Client: The target is a lysozyme from Arcobacteraceae: MQYSINKQGLELIKHFEALKLEAYQDSVGIWTIGWGHTSRQDGTVYEGQVITQEEAEVLLKKDLIHFEARVKELVSVPINENQFSALVSFAFNIGIGNLKSSTLLKHLNLQDEFNASKEFVKWSKAGGTRLKGLVRRRVSERNLFCSFTRIIVEELAEDWKDNYLNI

The starting nanobody, numbered sequentially along its chain, is: QVQLQESGGGLVQAGGSLRLSCAASGRTSSINLMGWYRQAPGKERELVATINRDGDSGYADSVRGRFTIARDNAKNTVYLQMNSLNPEDTAVYYCNAFLKEGSYLKFSQYWGQGTQVTVSS

Here is the predicted structure of the unmutated complex.
Amino acid sequence: MQYSINKQGLELIKHFEALKLEAYQDSVGIWTIGWGHTSRQDGTVYEGQVITQEEAEVLLKKDLIHFEARVKELVSVPINENQFSALVSFAFNIGIGNLKSSTLLKHLNLQDEFNASKEFVKWSKAGGTRLKGLVRRRVSERNLFCSFTRIIVEELAEDWKDNYLNI
Amino acid sequence: QVQLQESGGGLVQAGGSLRLSCAASGRTSSINLMGWYRQAPGKERELVATINRDGDSGYADSVRGRFTIARDNAKNTVYLQMNSLNPEDTAVYYCNAFLKEGSYLKFSQYWGQGTQVTVSS
């Protein structure tokens, strides 16, 4: 079966990535547009550039082709489309290198889907600090991975650490 | 194609040990993952343990610390050492192998015929 990110996976990425139709520089000065498309990827983002939402979607799908290919190479066991899409979203945000070395992937490739699913939320720190926004994103990816009906997490319950970090 | 042959099942008293073997033949160099599953009467088949080509292993929580999976690449054989057995371990144990086609998410799966393990109290 040919896998590409499904609708739920694409909506997950779009939900957590800000859409910018005008080029801007990120915190380290890299020109960025759309859903996180950067000039490092193909050198085409420039000051003053404006795109449509349709163009932003083309850029996102183009950017995802690489991540899709890499996830297919790294996964060595059968997975469903939701699991594939969750991993693509995860790799898009944390990077292929981090997925490759992750305990998540090691568990998955031993068919330990339950313990693999518990690893998503551990990838929620920036600068040594766990950020609630990243926790929401990782739990949403876990929900997709587990094929839950409700995927996107907008708010964390007060006891979220017991639910997500103790399993 | 891959053929899998289990052996080593039988009757054992609670607290005892058994060692299962699964010999693989055919396209064995293409096997990505081998493992053991079990099915008790009236229950769904469940994963017990897996081992990849590099020797990394995974275990179901119910057997962790009691069961050990090991691989002998020269013989294309995977072993399941089962210690501290209890009556809840009674099941038919099946050997399983997955083969991955290149860089695609396309797999072939093969099963052995099963071997009975019965643990008496």
């Amino acid at each position: 079966m040919q896998y590409s990110i499904n609708k739920q996976g694409l909506e997950l990425i779009k939900h957590f990535e800000a859409l910018k139709l005008e080029a801007y520089q990120d915190s380290v000065g890299i020109w960025t547009i759309g859903w996180g498309h950067t000039s490092r990827q193909d050198g085409t983002v420039y000051e003053g550039q404006v795109i449509t939402q349709e163009e932003a979607e083309v850029l996102l799908k183009k950017d995802l082709i690489h991540f899709e290919a890499r996830v297919k190479e790294l996964v060595s066991v059968p997975i469903n489309e939701n699991q594939f899409s969750a991993l693509v979203s995860f790799a898009f945000n944390i990077g292929i290198g981090n997925l490759k070395s992750s305990t998540l992937l090691k568990h998955l490739n031993l068919q330990d889907e339950f313990n693999a699913s518990k690893e998503f939320v551990k990838w929620s720190k920036a600068g040594g600090t766990r950020l609630k926004g990243l926790v929401r994103r990782r739990v949403s990816e876990r929900n997709l991975f587990c094929s839950f009906t409700r995927i996107i997490v907008e708010e964390l319950a007060e006891d979220w650490k017991d639910n997500y970090l103790n399993i | 194609q891959v053929q899998l042959q289990e052996s080593g099942g039988g009757l054992v008293q609670a607290g005892g040990s058994l060692r299962l073997s699964c010999a693989a033949s055919g396209r064995t160099s293409s096997i990505n993952l081998m493992g053991w599953y079990r099915q008790a009467p009236g229950k769904e088949r469940e994963l017990v343990a897996t081992i990849n080509r590099d020797g990394d292993s995974g275990y179901a929580d119910s057997v962790r610390g009691r069961f050990t999976i090991a691989r002998d690449n020269a013989k294309n054989t995977v072993y399941l050492q089962m210690n501290s057995l209890n009556p809840e371990d009674t099941a038919v144990y099946y050997c399983n192998a997955f083969l991955k086609e290149g860089s695609y998410l396309k797999f072939s799966q093969y099963w052995g015929q099963g071997t009975q393990v019965t643990v008496s109290s």

Consultant: All structures and binding effects here are computed, and would need experiments to confirm them.

Client: The first step changes the binder's serine 30 to arginine, serine 103 to isoleucine and lysine 106 to aspartate. What happens?

Consultant: Predicted affinity is higher, so this becomes the parent, the design that further mutations build on. In CDR3, Asp106 hydrogen-bonds to the target's Gln2 and Met1 backbone, where lysine had no stable contact. Position 30 in CDR1 still makes no lasting contact, and 103 in CDR3 still grazes the target's Lys72 and Glu73. The new bonds may explain the gain, but no mutation is tested alone.

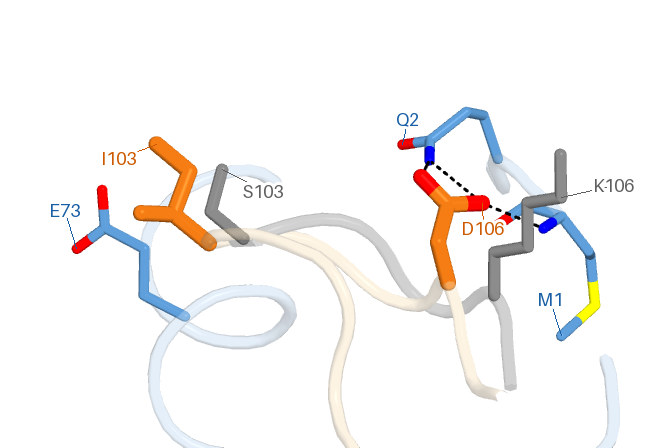
Serine 103 to isoleucine and lysine 106 to aspartate, with old side chains gray, new ones orange, and target Met1, Gln2 and Glu73 blue. Here and below, any dashes link polar atoms that lie close in one sampled model; the text follows the consensus of the predictions, so the two can differ.

Client: What about threonine 50 to leucine, asparagine 52 to aspartate and phenylalanine 107 to tyrosine?

Consultant: Predicted affinity is far lower, with no reliable pose. In the parent, CDR2's Thr50 and Asn52 lie against target Leu110, with Thr50 bonding to its backbone, while CDR3's Phe107 covers target Ser76, Val77 and Pro78. Leucine lacks threonine's hydroxyl, though any of these changes could be responsible.

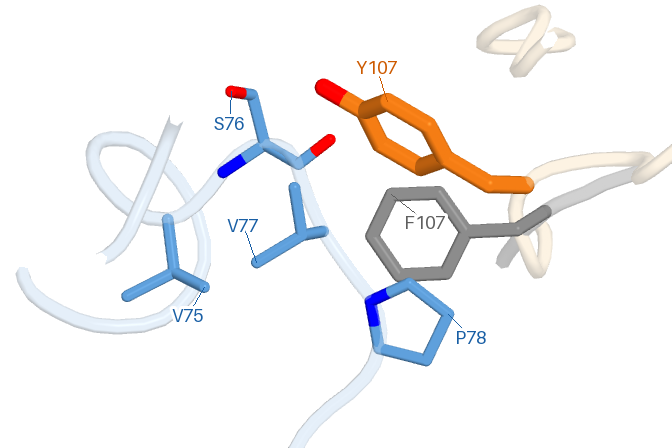
Phenylalanine 107 to tyrosine, overlaid on the parent's pose, beside target Val75 to Pro78.

Client: And leucine 33 to valine with isoleucine 103 to arginine?

Consultant: The pair lowers predicted affinity. Arg103 gains a salt bridge and a backbone hydrogen bond with target Glu73. However, CDR1's Leu33 packed against target Leu110 and Gln111, and the shorter valine only brushes the surface. The lost packing may outweigh the new bonds.

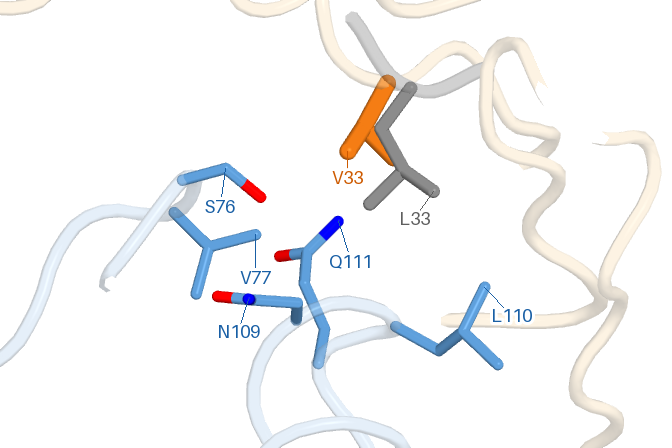
Leucine 33 to valine, near target Ser76, Val77, Leu110 and Gln111.

Client: How do aspartate 106 to tyrosine and phenylalanine 107 to isoleucine fare?

Consultant: Predicted affinity is lower. Tyr106 gives up aspartate's hydrogen bonds and only skims target Met1 and Tyr3, while Ile107 keeps phenylalanine's partners. Nearby, binder Lys100 gains contact with target Ser76, but binder Leu105 loses target Ile79, suggesting that the loop sits differently.

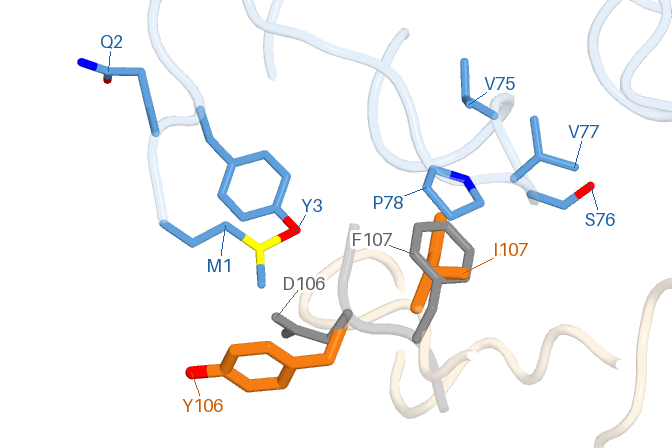
Aspartate 106 to tyrosine and phenylalanine 107 to isoleucine, with target Met1 to Tyr3 and Val75 to Pro78.

Client: Suppose leucine 33 to valine comes with phenylalanine 98 to arginine?

Consultant: Predicted affinity is much lower, and the pose is uncertain. Phe98 in CDR3 rests on target Pro78 and Gln111, the latter shared with Leu33. Adding a charge while shortening that neighbor plausibly undermines a largely nonpolar contact.

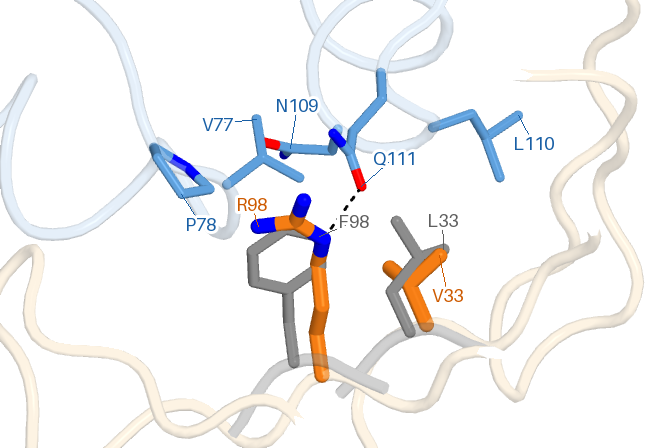
Leucine 33 to valine and phenylalanine 98 to arginine, around target Pro78, Leu110 and Gln111.

Client: What follows from lysine 100 to leucine and tyrosine 104 to lysine?

Consultant: Predicted affinity is far lower, without a trustworthy pose. In the parent's CDR3, Lys100 hydrogen-bonds to the backbone of target Lys72, Glu73 and Val75, and Tyr104 leans on target Gln2 and Lys72. Leucine's side chain cannot donate those bonds, and lysine at 104 could be repelled by Lys72.

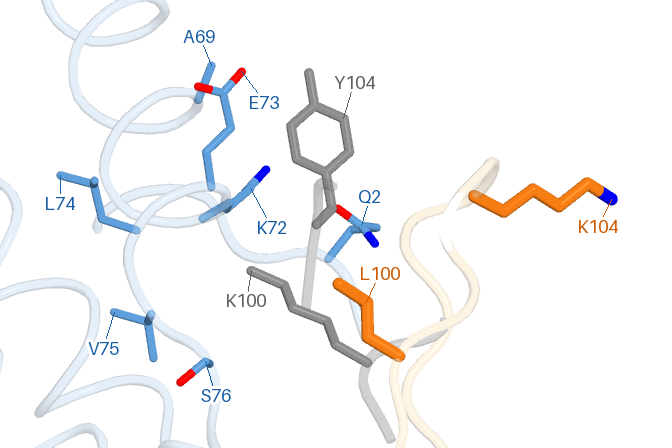
Lysine 100 to leucine and tyrosine 104 to lysine, overlaid on the parent's pose, near target Gln2, Lys72, Glu73 and Val75.

Client: Take glycine 58 to threonine, lysine 100 to arginine and aspartate 106 to serine.

Consultant: Together they leave predicted affinity much lower. In CDR2, Thr58 packs against target Leu110, which glycine hardly reached, and bonds to target Asp112. Yet Arg100 loses lysine's backbone bonds, and Ser106 loses aspartate's. Elsewhere, binder Asn32 gains a bond to target Ser76, and binder Leu47 leaves target Gln111. Positive charge alone seems insufficient to hold the contacts at 100.

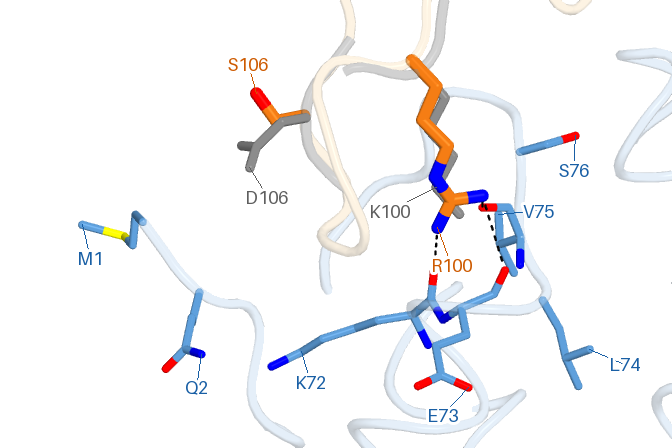
Lysine 100 to arginine and aspartate 106 to serine, with target Met1, Gln2 and Lys72 to Ser76.

Client: What does phenylalanine 98 to isoleucine do?

Consultant: It gives higher predicted affinity and becomes the parent. Ile98 keeps the packing against target Pro78 and Gln111, so a ring appears unnecessary. The binder's framework Glu44 also gains a salt bridge with target Arg150. Perhaps the smaller hydrophobic side chain lets the nanobody settle better.

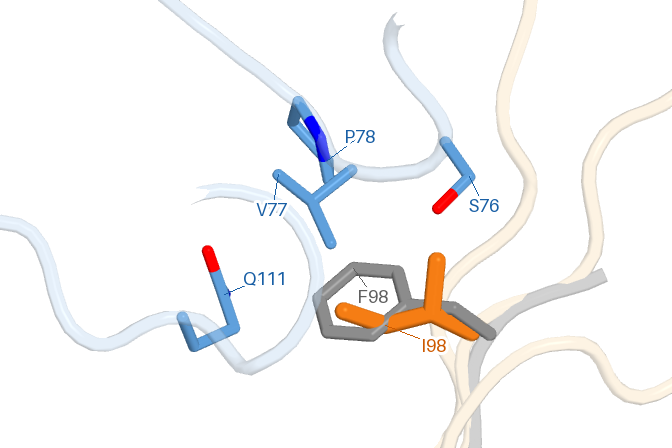
Phenylalanine 98 to isoleucine, beside target Pro78 and Gln111.

Client: And threonine 50 to serine?

Consultant: Predicted affinity is about the same, so the parent keeps threonine. Serine retains the bond to target Leu110's backbone but loses the packing, suggesting that the hydroxyl matters more than the methyl group.

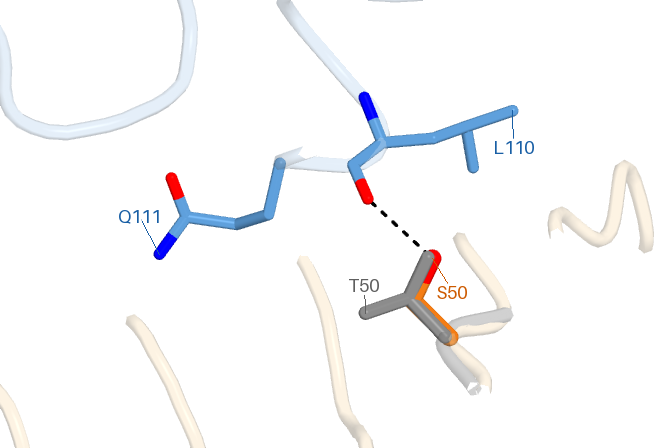
Threonine 50 to serine, next to target Leu110 and Gln111.

Client: How about leucine 33 to serine with lysine 100 to tyrosine?

Consultant: Predicted affinity is far lower, and no dependable pose emerges. Serine removes the hydrocarbon that met target Leu110, while tyrosine replaces the amine facing the target's backbone with a bulky ring. Their separate costs are unknown.

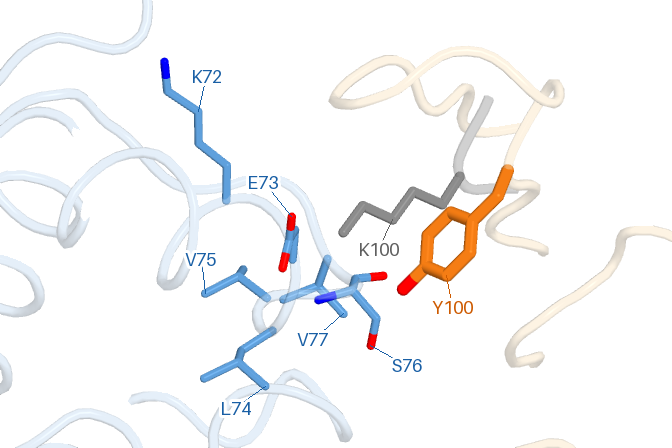
Lysine 100 to tyrosine, overlaid on the parent's pose, near target Lys72 to Val77.

Client: What comes of leucine 105 to valine?

Consultant: This alone makes predicted affinity much lower. Leu105 nestles among target Tyr3, Lys72, Val75, Ile79 and Phe84, whereas valine reaches only Lys72. Binder Glu44 and Leu47 also lose packing. This mostly hydrophobic pocket seems to need leucine's extra length.

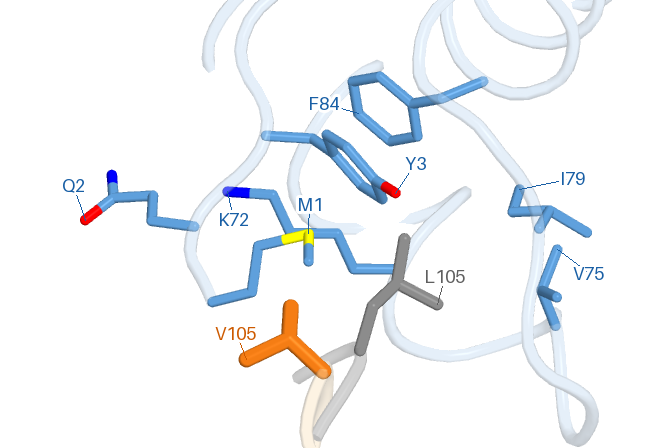
Leucine 105 to valine, among target Tyr3, Lys72, Val75, Ile79 and Phe84.

Client: And leucine 33 to tyrosine?

Consultant: Predicted affinity is far lower, with the binder's placement in doubt. The space leucine fills beside target Leu110 and Gln111 may not accommodate a large ring with a polar tip.

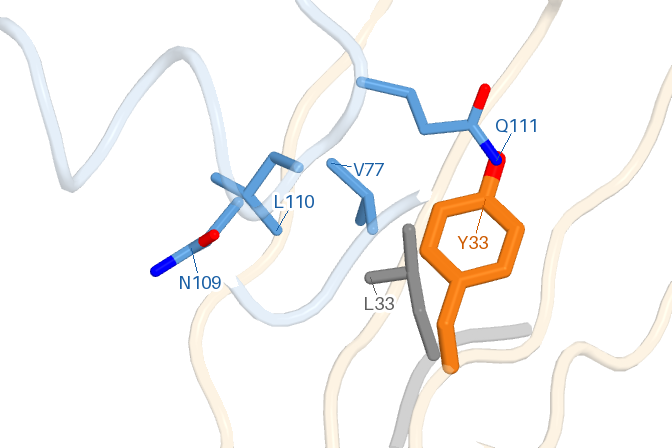
Leucine 33 to tyrosine, near target Val77, Leu110 and Gln111.

Client: What about isoleucine 103 to glycine?

Consultant: It lowers predicted affinity. Both residues merely graze target Lys72 and Glu73, so the contacts do not explain why. Glycine might make CDR3 too flexible.

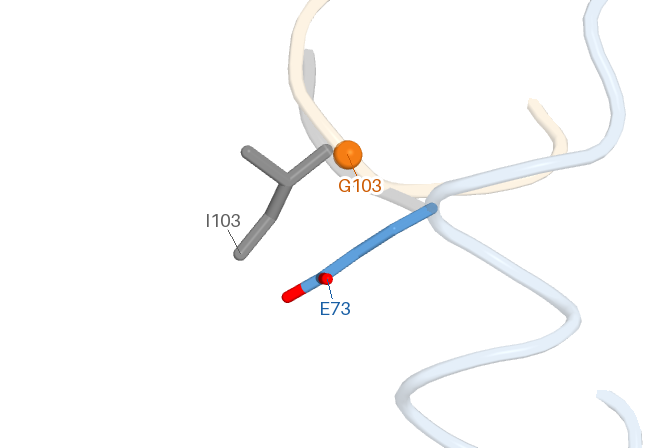
Isoleucine 103 to glycine, beside target Glu73.

Client: Does serine 57 to threonine change anything?

Consultant: Predicted affinity is essentially unchanged, and the parent stays. Either residue at this CDR2 position only brushes target Leu110, so the added methyl probably has little to press against.

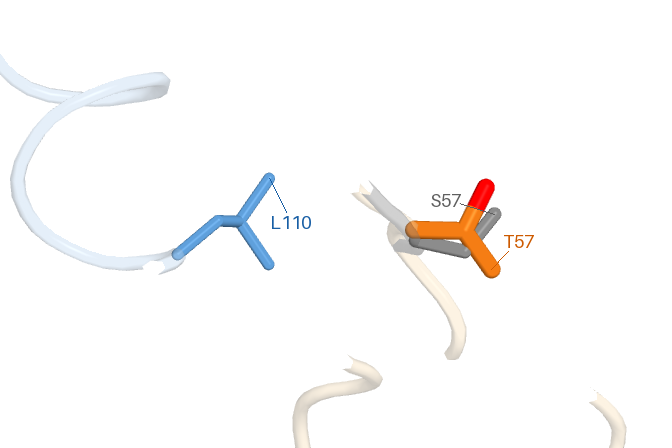
Serine 57 to threonine, near target Leu110.

Client: And glycine 58 to alanine with aspartate 106 to asparagine?

Consultant: Predicted affinity is higher, and both mutations enter the parent. Alanine's methyl turns a glancing contact into packing against target Leu110 and Asp112. Asn106 bonds to target Met1's backbone, a contact that Asp106 no longer holds steadily in the preceding parent. Binder Asp56 gains a salt bridge with the target's own Lys106, while binder Glu44 loses its bridge to target Arg150. Either mutation could supply the gain.

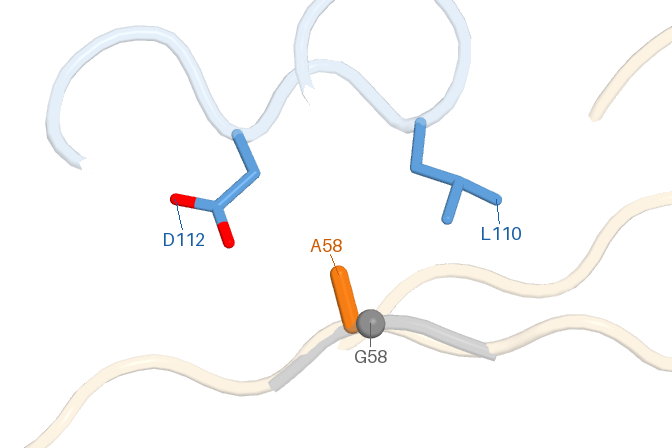
Glycine 58 to alanine, with target Leu110 and Asp112.

Client: What happens with lysine 100 to proline?

Consultant: Predicted affinity is lower. Proline makes no lasting contact, forfeiting the bonds to target Lys72, Glu73 and Val75. Lysine's amine probably suits the exposed backbone carbonyls there, as leucine, arginine and tyrosine also appear only in variants with lower predicted affinity.

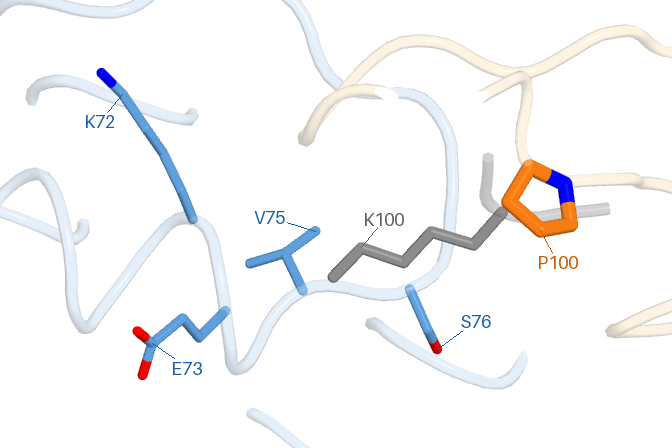
Lysine 100 to proline, near target Lys72, Glu73 and Val75.

Client: How does leucine 33 to isoleucine compare?

Consultant: Predicted affinity stays about level, so leucine remains. Ile33 keeps target Leu110 and trades Gln111 for Val77, while binder Ile98 also loses Gln111. Given the valine, serine and tyrosine variants, the site seems to prefer an aliphatic side chain of leucine's size.

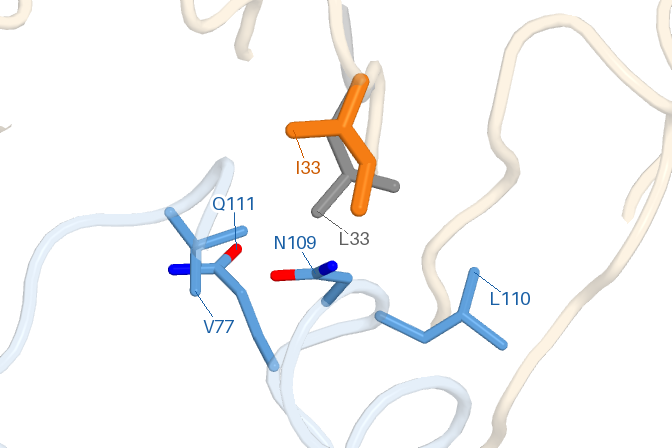
Leucine 33 to isoleucine, among target Val77, Leu110 and Gln111.

Client: And threonine 50 to tyrosine with phenylalanine 107 to tryptophan?

Consultant: Predicted affinity is much lower, with no convincing pose, so the parent stands. Both mutations add bulk where the binder already meets the target, at Leu110 and at Ser76 to Pro78. Crowding at either site is plausible.

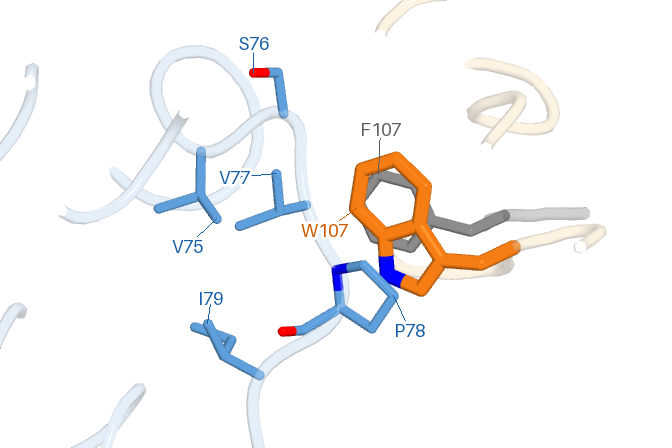
Phenylalanine 107 to tryptophan, overlaid on the parent's pose, beside target Val75 to Ile79.

Client: Which design is best overall?

Consultant: The one carrying Arg30, Ala58, Ile98, Ile103 and Asn106. Its predicted affinity is far higher than the starting design's, and its interface is modelled with confidence: QVQLQESGGGLVQAGGSLRLSCAASGRTSRINLMGWYRQAPGKERELVATINRDGDSAYADSVRGRFTIARDNAKNTVYLQMNSLNPEDTAVYYCNAILKEGIYLNFSQYWGQGTQVTVSS

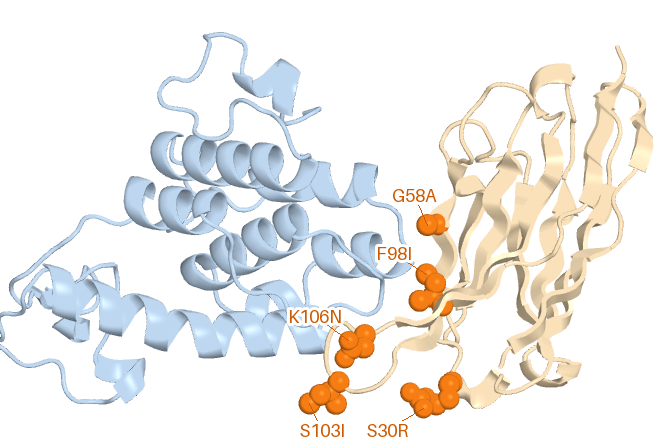
The final complex, with the target pale blue, the binder pale orange and side chains that differ from the start as orange spheres.

Client: So what does this target want from a binder?

Consultant: The predictions favor a CDR3 with leucine at 105 filling the target's hydrophobic pocket and lysine at 100 bonding to its backbone. Isoleucine is preferred to phenylalanine at 98, and to glycine at 103. The best design also keeps aromatic Tyr104 and Phe107 against the surface and places polar Asn106 by target Met1, though these are never varied alone.

Around target Leu110 and Gln111, the predictions favor leucine or isoleucine at binder position 33 and a small hydroxyl side chain at 50. Alanine fits at 58, and the binder's unchanged Tyr37 and Asp56 add a hydrogen bond and a salt bridge.

They argue against shortening Leu105, replacing Lys100 or putting tyrosine at 33. On evidence from combined mutations only, they also discourage small residues at 33, bulk at 50 or 107, and charge at 98.